Designing a nanobody against 5-carboxymethyl-2-hydroxymuconate isomerase

A valine follows a pair of prolines in a surface loop of the target, 5-carboxymethyl-2-hydroxymuconate isomerase from Ferrimonas balearica. Beside that loop lie a short strand and a helix bearing a histidine and several acidic residues. What should a nanobody offer such a surface? Every structure and outcome here is a computed prediction, not a laboratory measurement.

Target sequence: MPHLVLEYNEYLINDDALPGILTELHNSALASGEFSAGAIKVRALPVRQALVGGEPAPFAHLTLAILPGRNDATKDALSERLLETLHSVLPPVAAASVEIAELNHYRKWTAAD

Starting nanobody: EVQLQASGGGFVQPGGSLRLSCAASGATSGLSGAGWFRQAPGKEREFVSAIGLKGDGTHYYADSVKGRFTISRDNSKNTVYLQMNSLRAEDTATYYCAWTARRSPRSFEVYWGQGTQVTVSS

Backbone model:
Amino acid sequence: MPHLVLEYNEYLINDDALPGILTELHNSALASGEFSAGAIKVRALPVRQALVGGEPAPFAHLTLAILPGRNDATKDALSERLLETLHSVLPPVAAASVEIAELNHYRKWTAAD
Amino acid sequence: EVQLQASGGGFVQPGGSLRLSCAASGATSGLSGAGWFRQAPGKEREFVSAIGLKGDGTHYYADSVKGRFTISRDNSKNTVYLQMNSLRAEDTATYYCAWTARRSPRSFEVYWGQGTQVTVSS
Repeated sequence: MPHLVLEYNEYLINDDALPGILTELHNSALASGEFSAGAIKVRALPVRQALVGGEPAPFAHLTLAILPGRNDATKDALSERLLETLHSVLPPVAAASVEIAELNHYRKWTAAD
Repeated sequence: EVQLQASGGGFVQPGGSLRLSCAASGATSGLSGAGWFRQAPGKEREFVSAIGLKGDGTHYYADSVKGRFTISRDNSKNTVYLQMNSLRAEDTATYYCAWTARRSPRSFEVYWGQGTQVTVSS
């Protein structure tokens, strides 16, 4: 059930490049072996203005939201994998970070479950 | 810390050329990508160009500069260059170099130069 949410300064990524970037993030999450393909949800949120250290600066931040229960080693491996992918698909001059968020309460509607 | 020294700005007429350089020193382990941003008075800082570490370097350009600007790097000197040709008045800005470095399993940090002024005017 993972949600991957990319926040990024809108000047770093042309809209034409977004579909490919989202596909690479999906593929990276899938390649981890932790999720089924149909469960992975990826989206991007453009940020118009941002400060780093009080100054305008480029950044990208990826949140991977998952259910609780994975151990720290698994979460570390997921975050490291996704950081490498994020760095590879962006112009390599932005600050970049990945966060794992465990969802406290989560419900979804599915037809087959 | 990584310290960045940018140079090569100046005054030039439209159609002219300038070459910017930016050398990184200090804590240079983990250096990865490098590139250039610019900021004109009253505008937000915008991306210009970037180059990756691997191979002959992956090159990125903003649409407004494609075909006119060329980025390159010399890893033996930890220096990135921006060759700016066919300069236009709208290229007038302070140009800032940036370098990234891997500082943890979960982050790349960006380091900034002080900037160099490019003025394109007839």

Residues are numbered sequentially along each chain, without an antibody numbering scheme. At the outset, the binder's framework residues Phe37, Phe47 and Tyr60 cover the target's Pro91–Val93 loop, while CDR3 reaches the helix and strand. Each candidate is made from the working design, the best so far, and compared with it.

1. Does editing Arg106 to Lys, in CDR3, favour or disfavour predicted binding? Result: It does neither, and the working design stays. Lysine preserves the salt bridge to the target's Asp76 and adds a backbone hydrogen bond with its Val98. Either positive side chain appears to serve this acidic end of the helix.

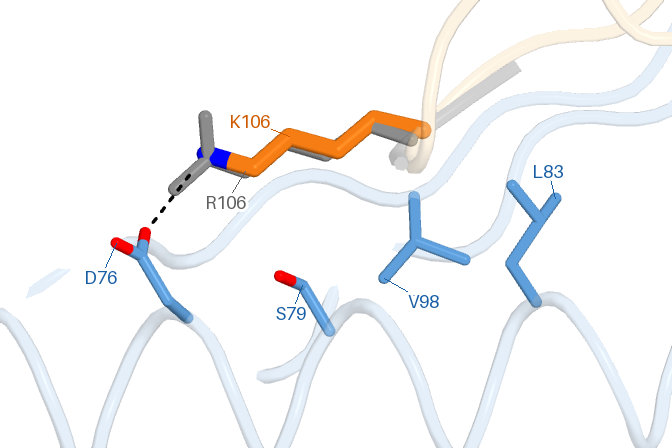
Arg106 to Lys near the target's Asp76 and Val98, with the old side chain gray, the new one orange and target residues blue. These views use one predicted model apiece and draw its polar contacts as dashes; some don't hold up in repeat predictions, and the text doesn't count them.

2. Should Gly35 to Tyr, in CDR1, go forward? Result: No; it is predicted to undermine binding. Glycine only grazes the target's Val93, and with tyrosine no reliable binding arrangement emerges. There is probably too little room for a ring.

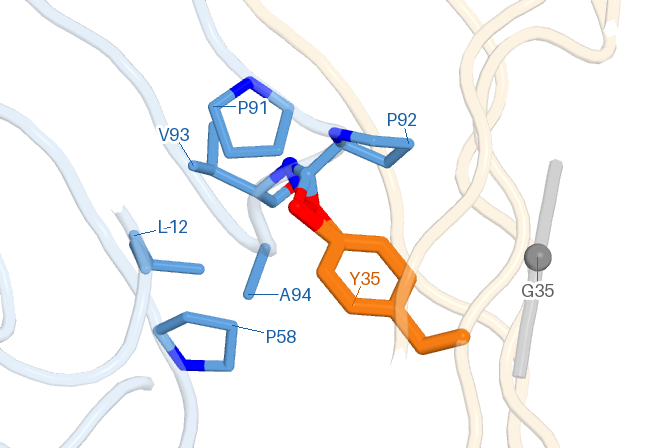
Gly35 to Tyr beside the target's Pro92, Val93 and Ala94.

3. Is the candidate with Phe108 to Val, in CDR3, predicted to bind more poorly or more strongly? Result: More poorly, so it is dropped. Phenylalanine rests against the target's Leu83 and His87, while its backbone pairs with the target's Ala96. The valine candidate cannot be placed with confidence, perhaps because the short side chain fails to reach the helix.

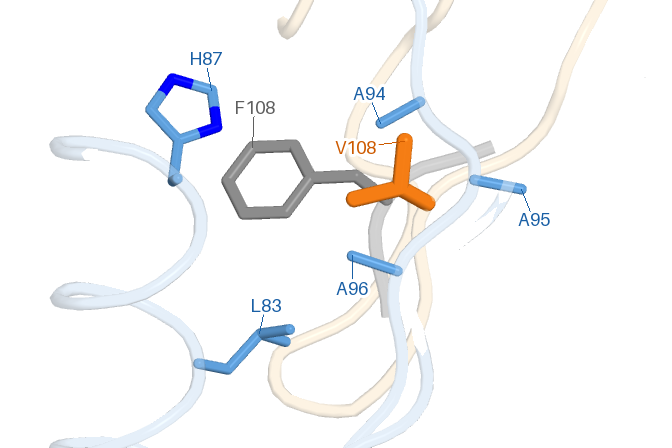
Phe108 to Val near the target's Leu83, His87 and Ala96.

4. Is Pro105 to Tyr, in CDR3, likely to strengthen binding? Result: No, it is predicted to be neutral, and proline stays. Proline lightly brushes the target's Glu80 and Leu83, whereas tyrosine lies against Asp76 and Glu80 and hydrogen-bonds to Asp76. Extra contacts need not bring an advantage.

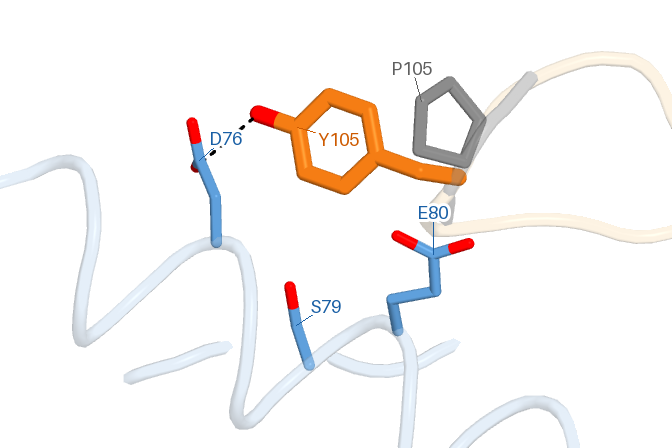
Pro105 to Tyr beside the target's Asp76, Ser79 and Glu80.

5. Do Phe108 to Tyr and Val110 to Ile, both in CDR3, push the predicted affinity up or down? Result: Up, and this becomes the working design. Tyrosine keeps phenylalanine's contacts and adds a hydrogen bond to the target's Glu84. Where valine scarcely reaches the target's Val93 and Ala95, isoleucine packs against them and Pro58. Both edits make chemical sense, but neither can be credited alone.

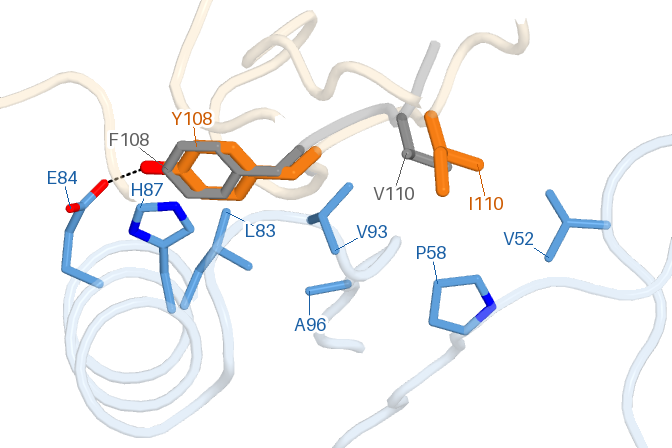
Phe108 to Tyr and Val110 to Ile among the target's Pro58, Leu83, Glu84, His87 and Val93.

6. With Gly52 to His, in CDR2, should we expect better or worse binding? Result: Better, and the edit is carried forward. Glycine makes only glancing contact with the target's Pro92. Histidine packs against Ser88 and Pro92 and hydrogen-bonds to the backbone of Ser88 and Leu90. A polar ring plausibly suits this spot, where the helix ends and leaves backbone groups available.

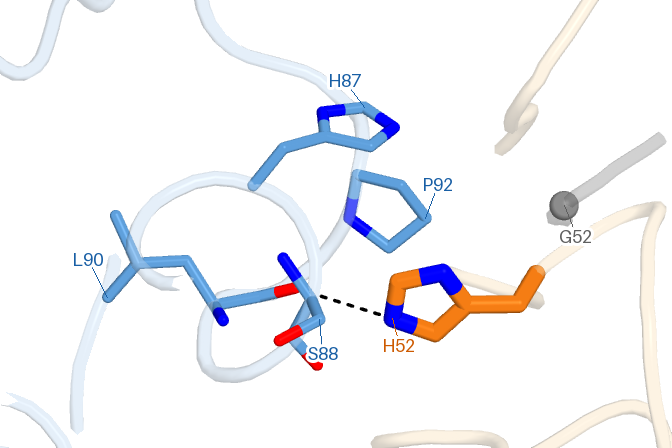
Gly52 to His near the target's Ser88, Leu90 and Pro92.

7. Do Gly35 to Gln and Tyr108 to His together favour or disfavour predicted binding? Result: They strongly disfavour it and are discarded. No dependable complex is modelled. Glutamine may crowd the target's Val93, and histidine may poorly replace tyrosine against the target's Leu83, Glu84 and His87. We cannot separate their effects.

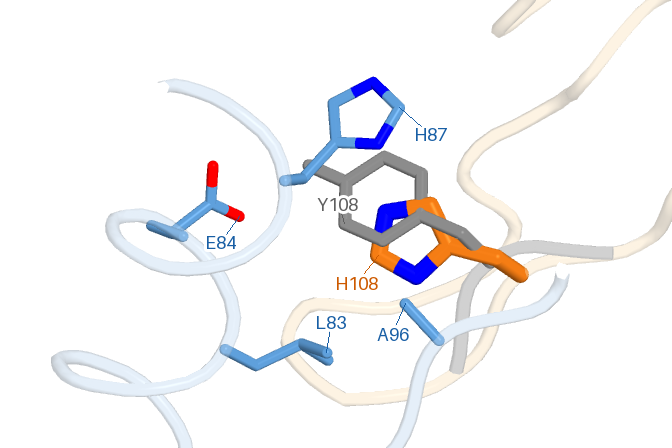
Tyr108 to His, laid onto the earlier design's pose, near the target's Leu83, Glu84 and His87.

8. Should Ala50 to Pro, in CDR2, and Tyr108 to Phe go forward together? Result: No; predicted binding falls sharply. The candidate has no trustworthy pose. Alanine sits against the target's Pro91 and Val93, and proline could distort the binder's strand there. Phenylalanine gives up the hydroxyl that meets the target's Glu84, but it is accommodated in the starting design. Suspicion therefore falls on proline, without proof.

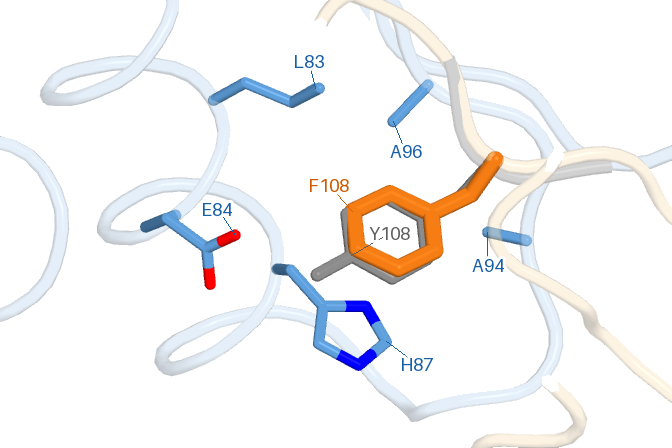
Tyr108 to Phe near the target's Leu83, Glu84 and His87.

9. Is the candidate with Arg102 to His, in CDR3, predicted to bind more poorly or more strongly? Result: Far more poorly, so arginine stays. Arginine forms a salt bridge with the target's Glu84, while the histidine candidate finds no convincing fit. Shorter and mostly uncharged, histidine probably lacks the reach and charge this acidic patch calls for.

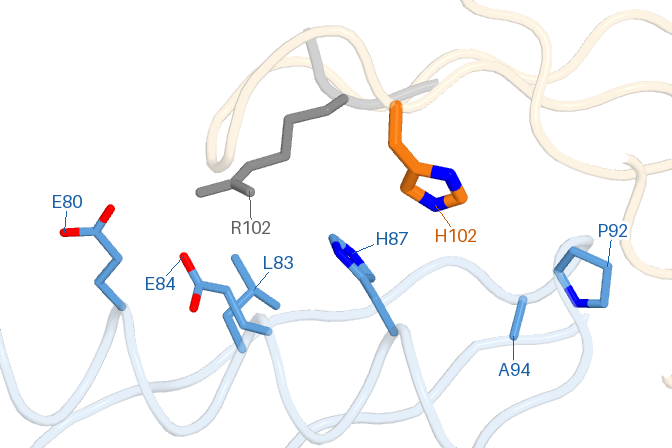
Arg102 to His facing the target's Glu80 and Glu84.

10. Is Thr100 to Tyr, in CDR3, likely to strengthen binding? Result: No, it is predicted to weaken it greatly and is set aside. Threonine nestles against the target's Pro92 and Val93, hydrogen-bonding to the Pro92 backbone. Tyrosine leaves the pose uncertain, presumably because it is too bulky for that niche.

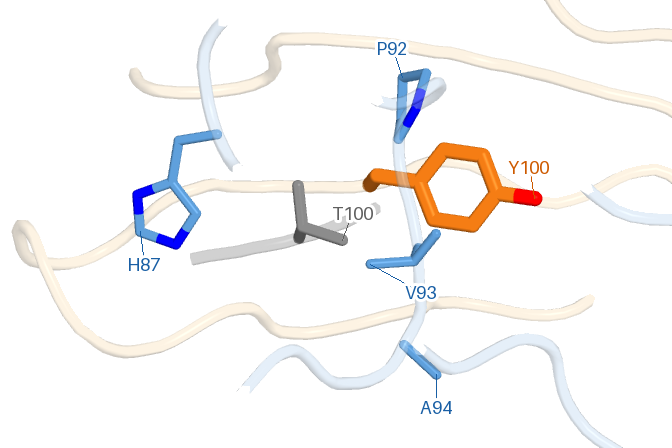
Thr100 to Tyr beside the target's His87, Pro92 and Val93.

11. Does Gly33 to Phe, in CDR1, push the predicted affinity up or down? Result: Far down, and glycine remains. Glycine just skims the target's Pro92, and phenylalanine yields no credible complex. A light contact can mean there is little room, rather than a cavity to fill.

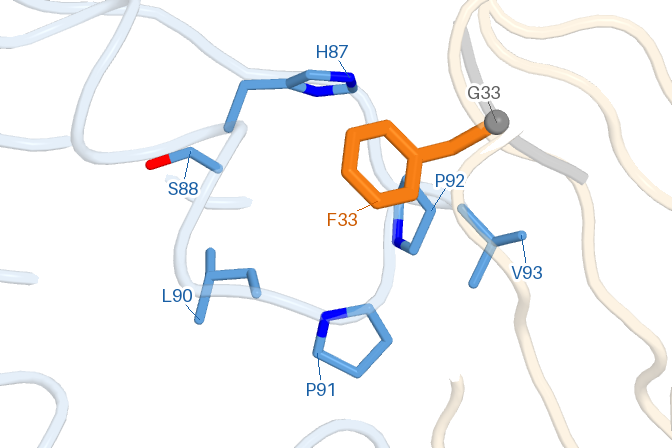
Gly33 to Phe, laid onto the earlier design's pose, near the target's His87, Pro92 and Val93.

12. With Ser32 to Gly, in CDR1, should we expect better or worse binding? Result: Better, giving a new working design. Serine touches and hydrogen-bonds to the target's His87, which glycine hardly contacts. However, the binder's Thr100 now hydrogen-bonds to His87, and its Arg102 regains a salt bridge with the target's Glu80. Removing the side chain may let neighbouring loops settle more comfortably.

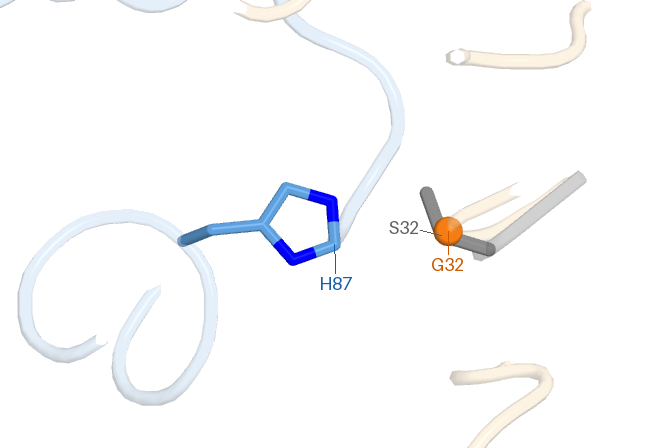
Ser32 to Gly beside the target's His87.

13. Does Thr100 to Val favour or disfavour predicted binding? Result: Neither, so threonine is retained. Valine gives up the hydrogen bonds to the target's His87 and Pro92, but still packs on Pro92 and Val93 and adds Ala94. The backbone of the binder's Gly32 takes up His87. Set beside the tyrosine candidate, this suggests that size matters more here than the hydroxyl.

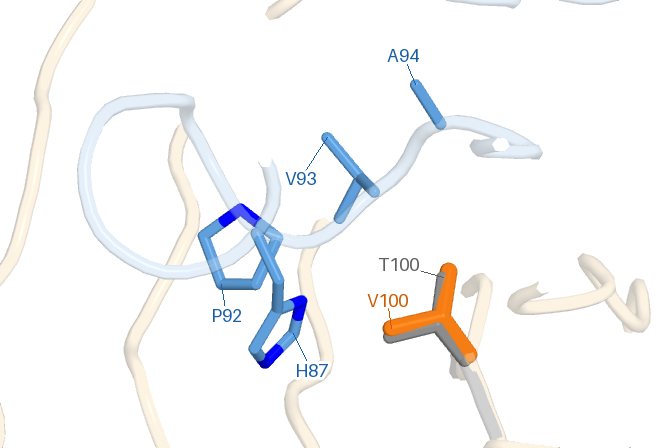
Thr100 to Val near the target's His87, Pro92, Val93 and Ala94.

14. Should Gly35 to Tyr go forward in the present working design? Result: No; it is predicted to undermine binding severely. Once again, replacing the glycine next to the target's Val93 leaves no well-defined pose. The intervening edits apparently open no room for it.

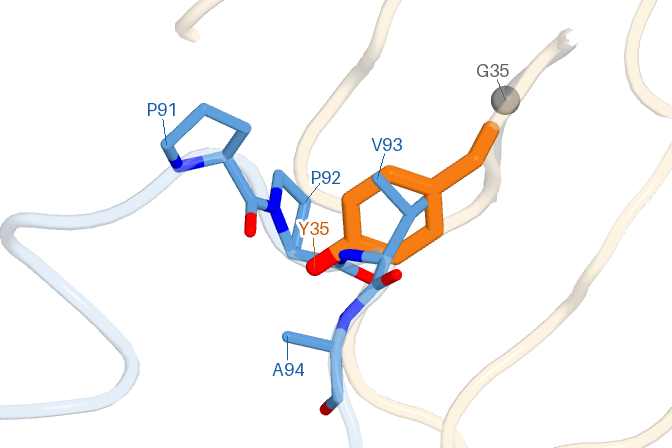
Gly35 to Tyr, laid onto the earlier design's pose, beside the target's Pro92 and Val93.

15. Is the candidate with Arg102 to Lys and Ile110 to Thr predicted to bind more poorly or more strongly? Result: More strongly, and both edits are kept. Lysine maintains arginine's salt bridges with the target's Glu80 and Glu84, though not its packing. Threonine trades isoleucine's packing on the target's Pro58, Val93 and Ala94 for hydrogen bonds to the backbone of Val93 and Ala95. Satisfying that backbone may help, but the gain belongs to the pair.

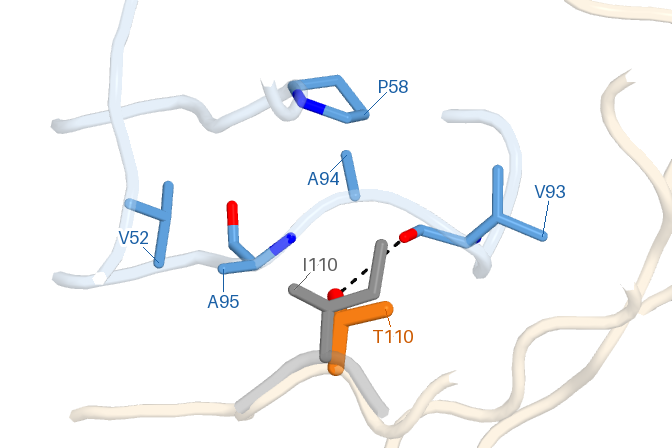
Ile110 to Thr near the target's Pro58, Val93, Ala94 and Ala95.

16. Is His52 to Tyr likely to strengthen binding? Result: No, it is predicted to weaken it, and histidine stays. Tyrosine keeps histidine's contacts and adds a hydrogen bond to the backbone of the target's His87. Meanwhile, the binder's Tyr60 loses its hydrogen bond to the target's Leu90, and its Thr100 stops packing on the target's Pro92. The larger ring may displace its neighbours, though the contacts do not clearly explain the decline.

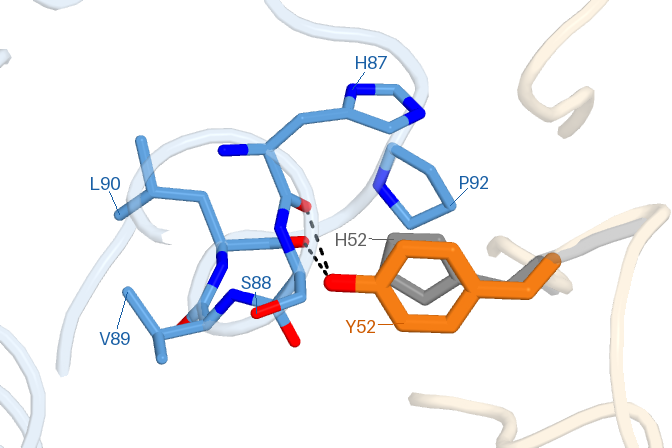
His52 to Tyr near the target's His87, Ser88, Leu90 and Pro92.

The best design overall is candidate 15, carrying Ser32 to Gly, Gly52 to His, Arg102 to Lys, Phe108 to Tyr and Val110 to Thr. Its interface is modelled with confidence, and it is predicted to bind far better than the starting nanobody.

Final sequence: EVQLQASGGGFVQPGGSLRLSCAASGATSGLGGAGWFRQAPGKEREFVSAIHLKGDGTHYYADSVKGRFTISRDNSKNTVYLQMNSLRAEDTATYYCAWTAKRSPRSYETYWGQGTQVTVSS

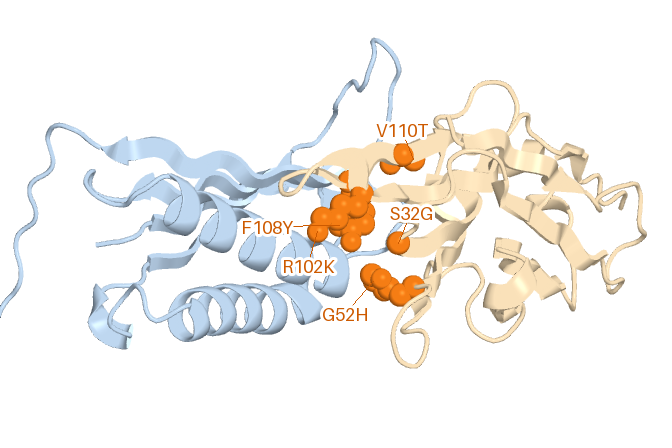
The whole final complex, with the target pale blue, the binder pale orange and side chains that differ from the start as orange spheres.

What, then, does this target want? Around its Pro91–Val93 loop, the predictions favour an aromatic cover from the binder's Phe37, Phe47 and Tyr60, with small residues close in: glycine at 32, 33 and 35, alanine at 50, and threonine or valine at 100. They favour histidine at binder position 52 to meet the backbone at the helix end. Threonine at 110 meets the backbone of the target's Val93 and Ala95, although its benefit is not isolated.

Along the helix, the predictions favour arginine or lysine at binder positions 102 and 106, facing the target's Glu80, Glu84 and Asp76. They also favour tyrosine or phenylalanine at 108, against the target's Leu83 and His87, with its backbone paired to Ala96. They argue against bulky rings at binder positions 33, 35 and 100, tyrosine at 52, histidine at 102, valine at 108 and, less certainly, proline at 50.